Biochemist: The target is a carboxypeptidase regulatory-like domain-containing protein from a Gemmatimonadota bacterium.

Target: MMRRFPLITLLISVGCSSSSSTEPAACTKEYVYGLHAQITDARNDSAIAQGTILTLQEGSYQEVVTESWDGLMMLGAGERPGEYSVTAERLGYDRWTMSGVEILSDGCHVIPVSLRVQMAPAS

Starting nanobody binder, numbered sequentially: DVQLVESGGGLVQAGGSLRVSCAASGRNFSPVLMGWFRQAPGKEREFVAAIFWGNGNTYYADSVKGRFTISRDSAKNTVYLQMNSLKPEDTAVYYCAAFALEYDPETGTTTLNLYWGQGTQVTVSS

Predicted structure:
């Protein structure tokens, strides 16, 4: 088992069948993240995404996210639909987890899900 | 089984500087985040600073910004905290902490685990 999070950029031209009556209405070329997690301190709502480790798990798939945006947002499940367990961990905070996070696709892109992650300081 | 060992604590005059180190050792692990907490007598343990192992991004508690600098030596699995302009209120036991990914070859699973060091005393006299 690999401990790395293999972002195997195996770009498989998966099912690029141009079925005639279902010609895609030209999917945009954007790269869409399925999970948009807002990370805040549960006591005071301060933005604490910087320094948080967000883990998405679906079966054997594991994605570890350490990048954050504006100290508030962490993004995951890029163009990957699925049903995830999501865990947030930060030094000095209780572990936060939520299972059953379902990310769907509209046939072109994942449909983003916003998740409000309110982390409690460890006692 | 990861171990964290702090060193470099001591007594220093107010306004002075001190550098503490924390070395991580063990098998089948990869650090993700390492950092420092401190605990003064009668107070709760508080976050000081942390650094991400991959990209080197750092973050600090407001009380130490501009005075403390965290850095790393990836080859030695070691994190450093340079403490400048020290004040008596910085007196505390400084604990190293780390999140690390650990691989279990028996199950093929990888888990993110939290580790703590035993602490090193920093005393800032007036």
């Amino acid at each position: 088992m690999m401990r790395r999070f293999p972002l195997i950029t195996l770009l498989i031209s998966v099912g690029c069948s141009s079925s005639s009556s279902t010609e895609p209405a030209a999917c945009t070329k954007e790269y869409v993240y399925g999970l948009h997690a807002q990370i805040t301190d549960a006591r005071n709502d301060s933005a604490i995404a910087q320094g948080t480790i967000l883990t998405l798990q679906e079966g054997s798939y594991q994605e570890v996210v350490t990048e954050s945006w504006d100290g508030l947002m962490m993004l995951g499940a890029g163009e990957r639909p699925g049903e995830y367990s999501v865990t947030a961990e930060r030094l000095g905070y209780d572990r936060w987890t939520m299972s059953g996070v379902e990310i769907l696709s509209d046939g072109c892109h994942v449909i983003p899900v916003s998740l409000r992650v309110q982390m409690a300081p460890a006692s | 089984d990861v171990q964290l060992v702090e060193s470099g604590g001591g007594l220093v005059q107010a306004g002075g500087s001190l550098r503490v180190s924390c070395a991580a050792s063990g098998r089948n692990f990869s650090p993700v985040l390492m950092g420092w907490f401190r605990q003064a007598p009668g107070k709760e343990r508080e976050f000081v600073a942390a650094i991400f192992w991959g990209n080197g991004n750092t973050y600090y508690a407001d009380s130490v910004k501009g005075r403390f600098t965290i850095s790393r030596d990836s080859a030695k699995n070691t994190v450093y905290l340079q403490m400048n302009s020290l004040k008596p209120e910085d007196t505390a036991v400084y604990y190293c902490a780390a999140f690390a990914l650990e691989y279990d070859p028996e199950t093929g699973t990888t888990t993110l685990n939290l580790y703590w060091g035993q602490g090193t005393q920093v005393t800032v006299s007036s």

Structural biologist: Every structure and binding effect here is computed rather than measured.

Biochemist: Would S30R, in the binder's CDR1, tighten or loosen its grip?

Structural biologist: Tighten it, the prediction says, so this design becomes the parent for the next change. Neither serine nor arginine holds a steady target contact, and binder Y59 loses its packing against target Q50, so the contacts don't explain the gain.

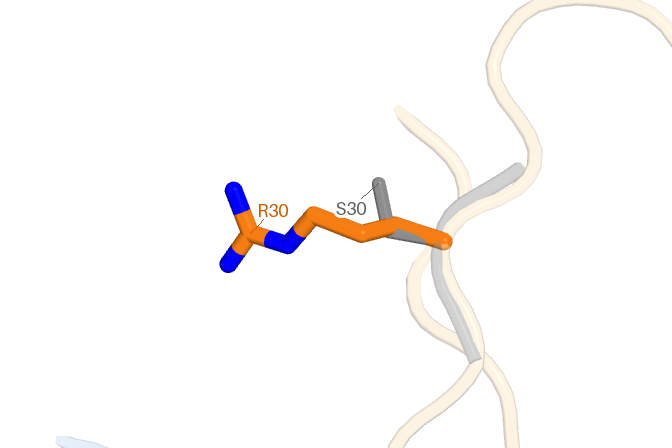
The S30R site, with the old side chain gray and the new orange; target residues, blue in close-ups, are too distant to appear. Throughout, dashed lines are the polar contacts of just the one model drawn; some don't hold up in repeat predictions, and the text doesn't count them.

Biochemist: Is binding lower or higher after W53M, in CDR2?

Structural biologist: Higher, as modelled, and we keep it. Neither the bulky indole nor the flexible methionine engages the target steadily. Binder Y59 regains its contact with target Q50, so the benefit may be indirect.

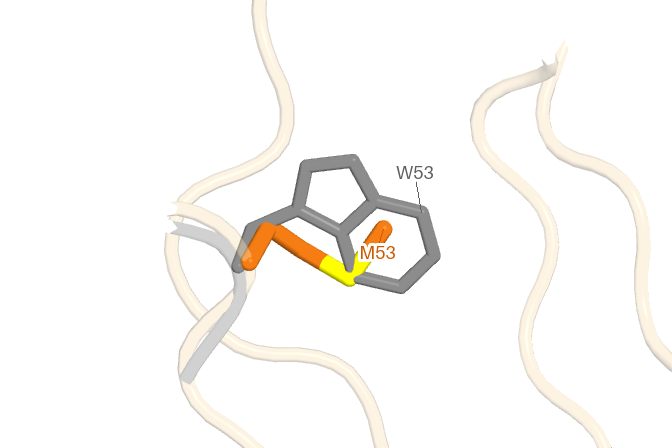
The W53M site, with no target residue near enough to draw.

Biochemist: What would you expect from T58S, also in CDR2?

Structural biologist: Expect stronger binding, probably, making this the new parent. Threonine has no lasting contact, whereas serine makes a backbone hydrogen bond to target Q50. Removing the methyl may let the backbone settle there, outweighing the loss of binder Y59's hydrogen bond to the backbone of target G51.

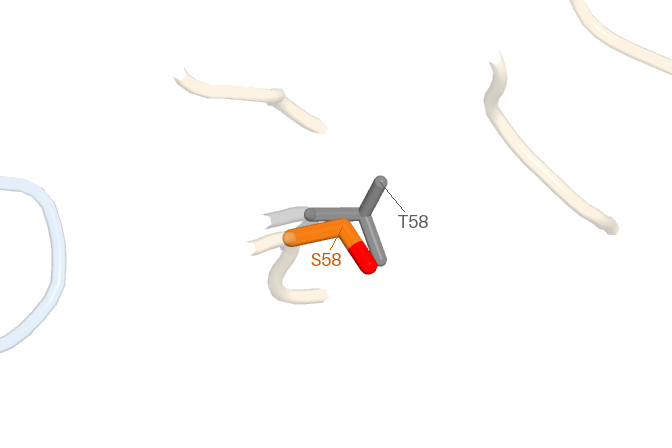
The T58S site, without target residues in drawing range.

Biochemist: Would F52I, in the same loop, tighten or loosen the grip?

Structural biologist: Loosen it, by prediction, so F52 stays. Its ring lies against target G51 and T66, while isoleucine reaches only T66. Glycine leaves backbone exposed, which a flat ring probably covers well. New contacts from binder L33 to target G51 and binder A97 to target L91 don't appear to compensate.

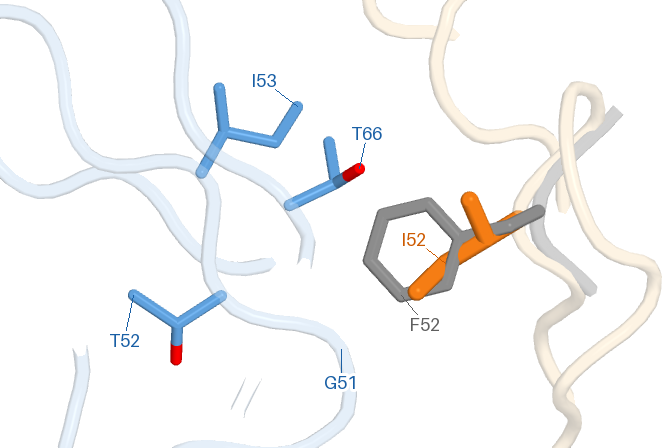
F52I beside target G51, T52, I53 and T66.

Biochemist: Is binding lower or higher after V32I, in CDR1?

Structural biologist: Neither; it is computed to be essentially the same, and the parent keeps valine. Both make hydrophobic contact with I53 on a target strand, and the extra carbon finds no new partner.

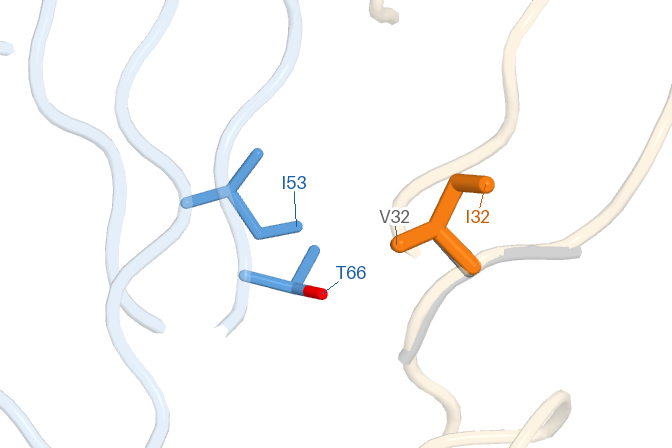
V32I beside target I53 and T66.

Biochemist: What should I expect from L114F, in CDR3?

Structural biologist: Expect much weaker binding, so we drop it. Leucine only grazes L91 in a target loop, and with phenylalanine no reliable bound arrangement emerges. The ring may be too bulky, but there are no trustworthy contacts to confirm that.

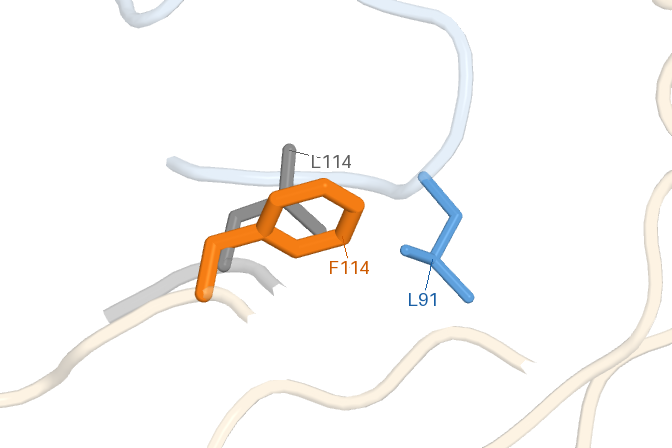
L114F beside target L91.

Biochemist: Would P31V, in CDR1, tighten or loosen the hold?

Structural biologist: Tighten it, as predicted, and it joins the parent. Neither residue contacts the target consistently. Removing proline's backbone constraint might help neighboring binder V32 and L33 settle, though that is conjecture.

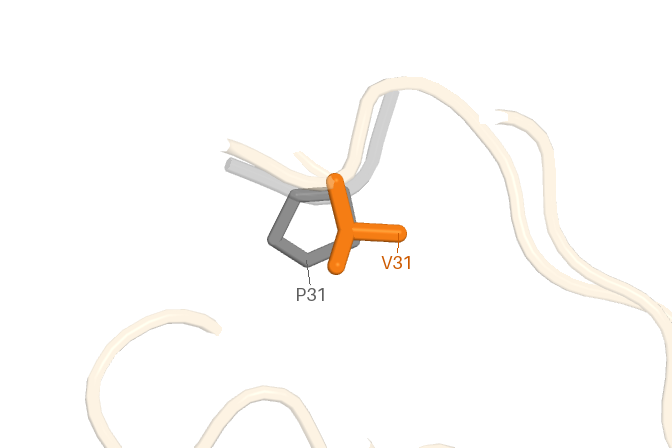
The P31V site, with no target residue close enough to show.

Biochemist: Is binding lower or higher with L114Y?

Structural biologist: Far lower, in the prediction, so leucine remains. Its light touch on target L91 gives way to a complex that cannot be placed with confidence. Tyrosine fares like phenylalanine, suggesting that aromatic bulk is the problem.

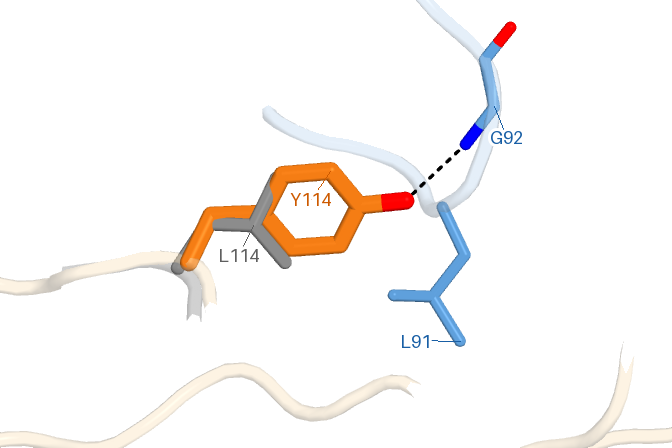
L114Y beside target L91 and G92.

Biochemist: What would you expect if L33A were applied to CDR1?

Structural biologist: Expect far weaker binding; the parent stands. Leucine rests against target G51 and L91, whereas alanine merely brushes target I53 and L91. Binder F47 and A50 pick up target L91, and binder F52 picks up target T52, but these apparently cannot replace a substantial hydrophobic side chain here.

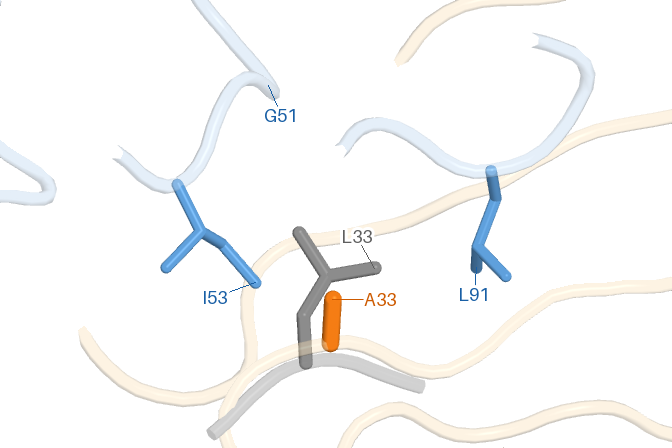
L33A beside target G51, I53 and L91.

Biochemist: Would L114V tighten or loosen the grip?

Structural biologist: Loosen it, as modelled, though less than the aromatics do, and we keep leucine. Both side chains skim target L91, and binder A97 gains contact with it, so the contacts leave the loss unexplained. With larger and smaller replacements both faring worse, leucine's shape may support CDR3.

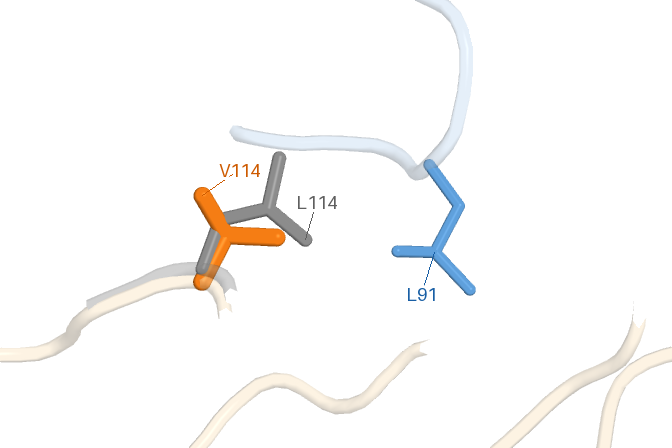
L114V beside target L91.

Biochemist: Is binding lower or higher after E102D, in CDR3?

Structural biologist: Neither; predicted binding is about the same, and glutamate stays. Aspartate keeps the charge on a shorter side chain, and neither has a steady partner on the target.

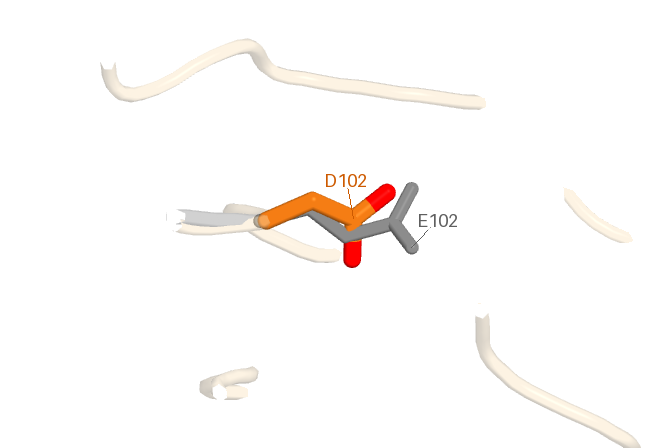
The E102D site, with the target too distant to draw.

Biochemist: What do you expect from F99Y, also in CDR3?

Structural biologist: Expect roughly unchanged binding, so F99 remains. Either ring sits against target I53, E89, R90 and L91. The shared aromatic face probably does the work, with the hydroxyl simply tolerated.

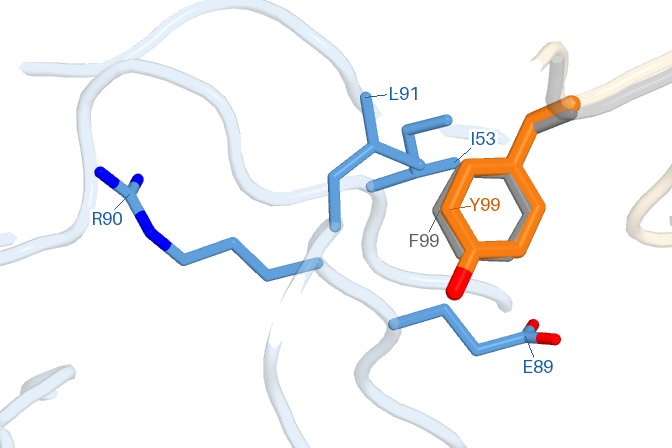
F99Y among target I53, E89, R90 and L91.

Biochemist: Would F52L tighten or loosen the hold?

Structural biologist: Loosen it, the prediction says, and we set it aside. Like isoleucine, leucine keeps target T66 but loses target G51. Hydrophobicity alone seems insufficient without the ring's breadth.

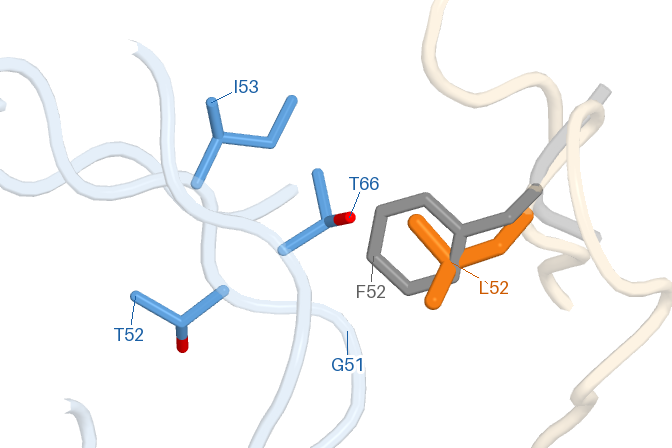
F52L beside target G51, T52, I53 and T66.

Biochemist: Is binding lower or higher after L33I/S58N/Y59L?

Structural biologist: Higher, as computed, and all three enter the parent. Isoleucine preserves leucine's packing against target G51 and L91. Binder S58 only brushes target Q50 by this stage, while asparagine makes a backbone hydrogen bond to it. Binder Y59 lies against target G51 and R90, whereas leucine just grazes those and Q50. The renewed hydrogen bond may help, but no single change can take the credit.

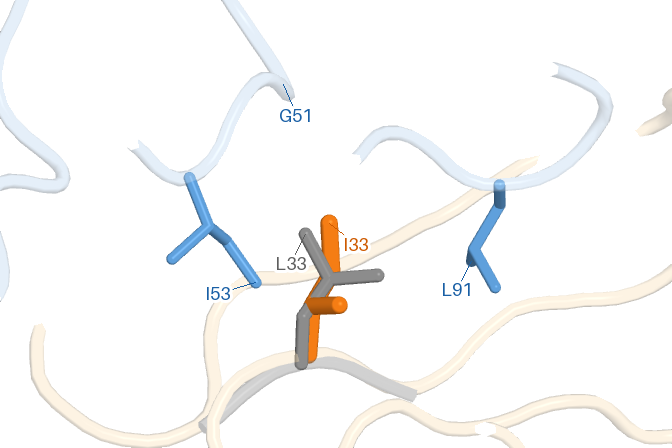
L33I beside target G51, I53 and L91.

Biochemist: What would you expect from F52Y/N58V/A98D?

Structural biologist: Expect much weaker binding, so none is carried forward. In the parent, F52 covers target G51 and T66, N58 hydrogen-bonds to target Q50, and CDR3's A98 lightly touches target L91. The changed design has no dependable bound structure. A charge near hydrophobic L91 could be costly, but so could the added hydroxyl or the branched valine; their effects can't be separated.

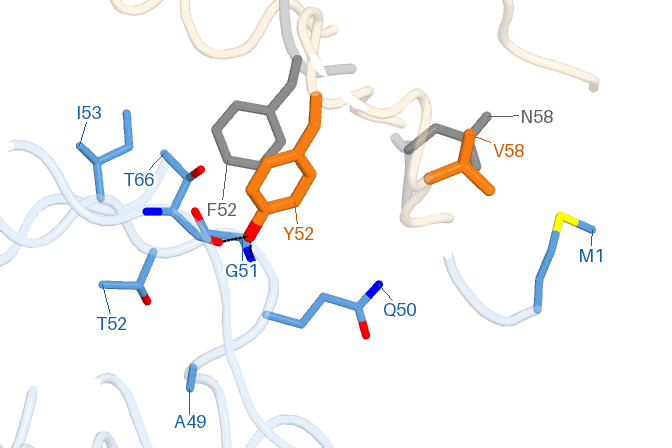
F52Y/N58V with target residues including Q50, G51, T52, I53 and T66.

Biochemist: Would V32L tighten or loosen the grip?

Structural biologist: Loosen it, by prediction, so valine stays. Both meet target I53, so the contacts give no clear reason. Since isoleucine is tolerated, this position may prefer branching next to the backbone, which leucine lacks.

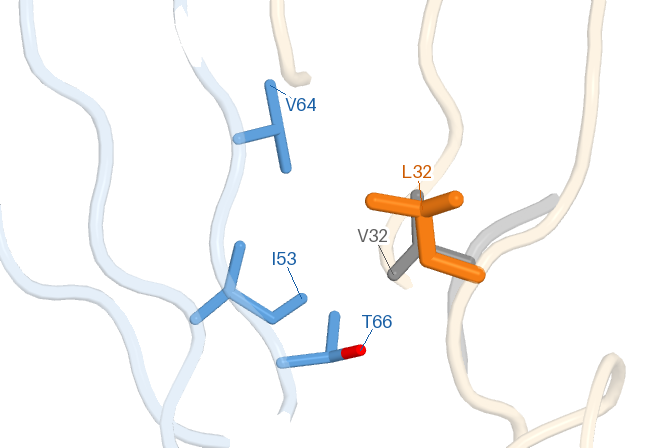
V32L beside target I53, V64 and T66.

Biochemist: Which design is best overall?

Structural biologist: The one carrying S30R/P31V/L33I/W53M/T58N/Y59L relative to the start. Its predicted binding is far better, and its interface is modelled with confidence.

Its sequence: DVQLVESGGGLVQAGGSLRVSCAASGRNFRVVIMGWFRQAPGKEREFVAAIFMGNGNNLYADSVKGRFTISRDSAKNTVYLQMNSLKPEDTAVYYCAAFALEYDPETGTTTLNLYWGQGTQVTVSS

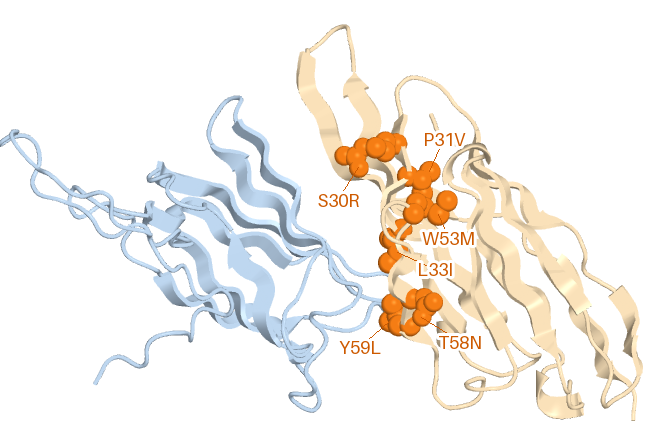
The final complex, with the target pale blue, the binder pale orange and side chains that differ from the start as orange spheres.

Biochemist: So what does this target want from a binder?

Structural biologist: The predictions favor hydrophobic coverage around target G51, I53 and L91. That means an aromatic ring at binder 99, phenylalanine or tyrosine, across target I53, E89, R90 and L91, and phenylalanine at binder 52 spanning target G51 and T66. Binder 32 suits valine or isoleucine, 33 leucine or isoleucine, and 114 leucine.

Backbone hydrogen bonds link binder N58 to target Q50 and binder T110 to target Q62. Binder F37, in the framework, covers target L91 and G92, binder L101 meets target V64, and binder L112 meets target I53 and E89, though alternatives to these three and T110 are untested. The predictions also favor binder R30, V31 and M53, despite their lack of steady contacts.

In the binder, they argue against trading the ring at 52 for leucine or isoleucine, shrinking 33 to alanine, putting leucine at 32, placing an aromatic or valine at 114, and combining F52Y/N58V/A98D.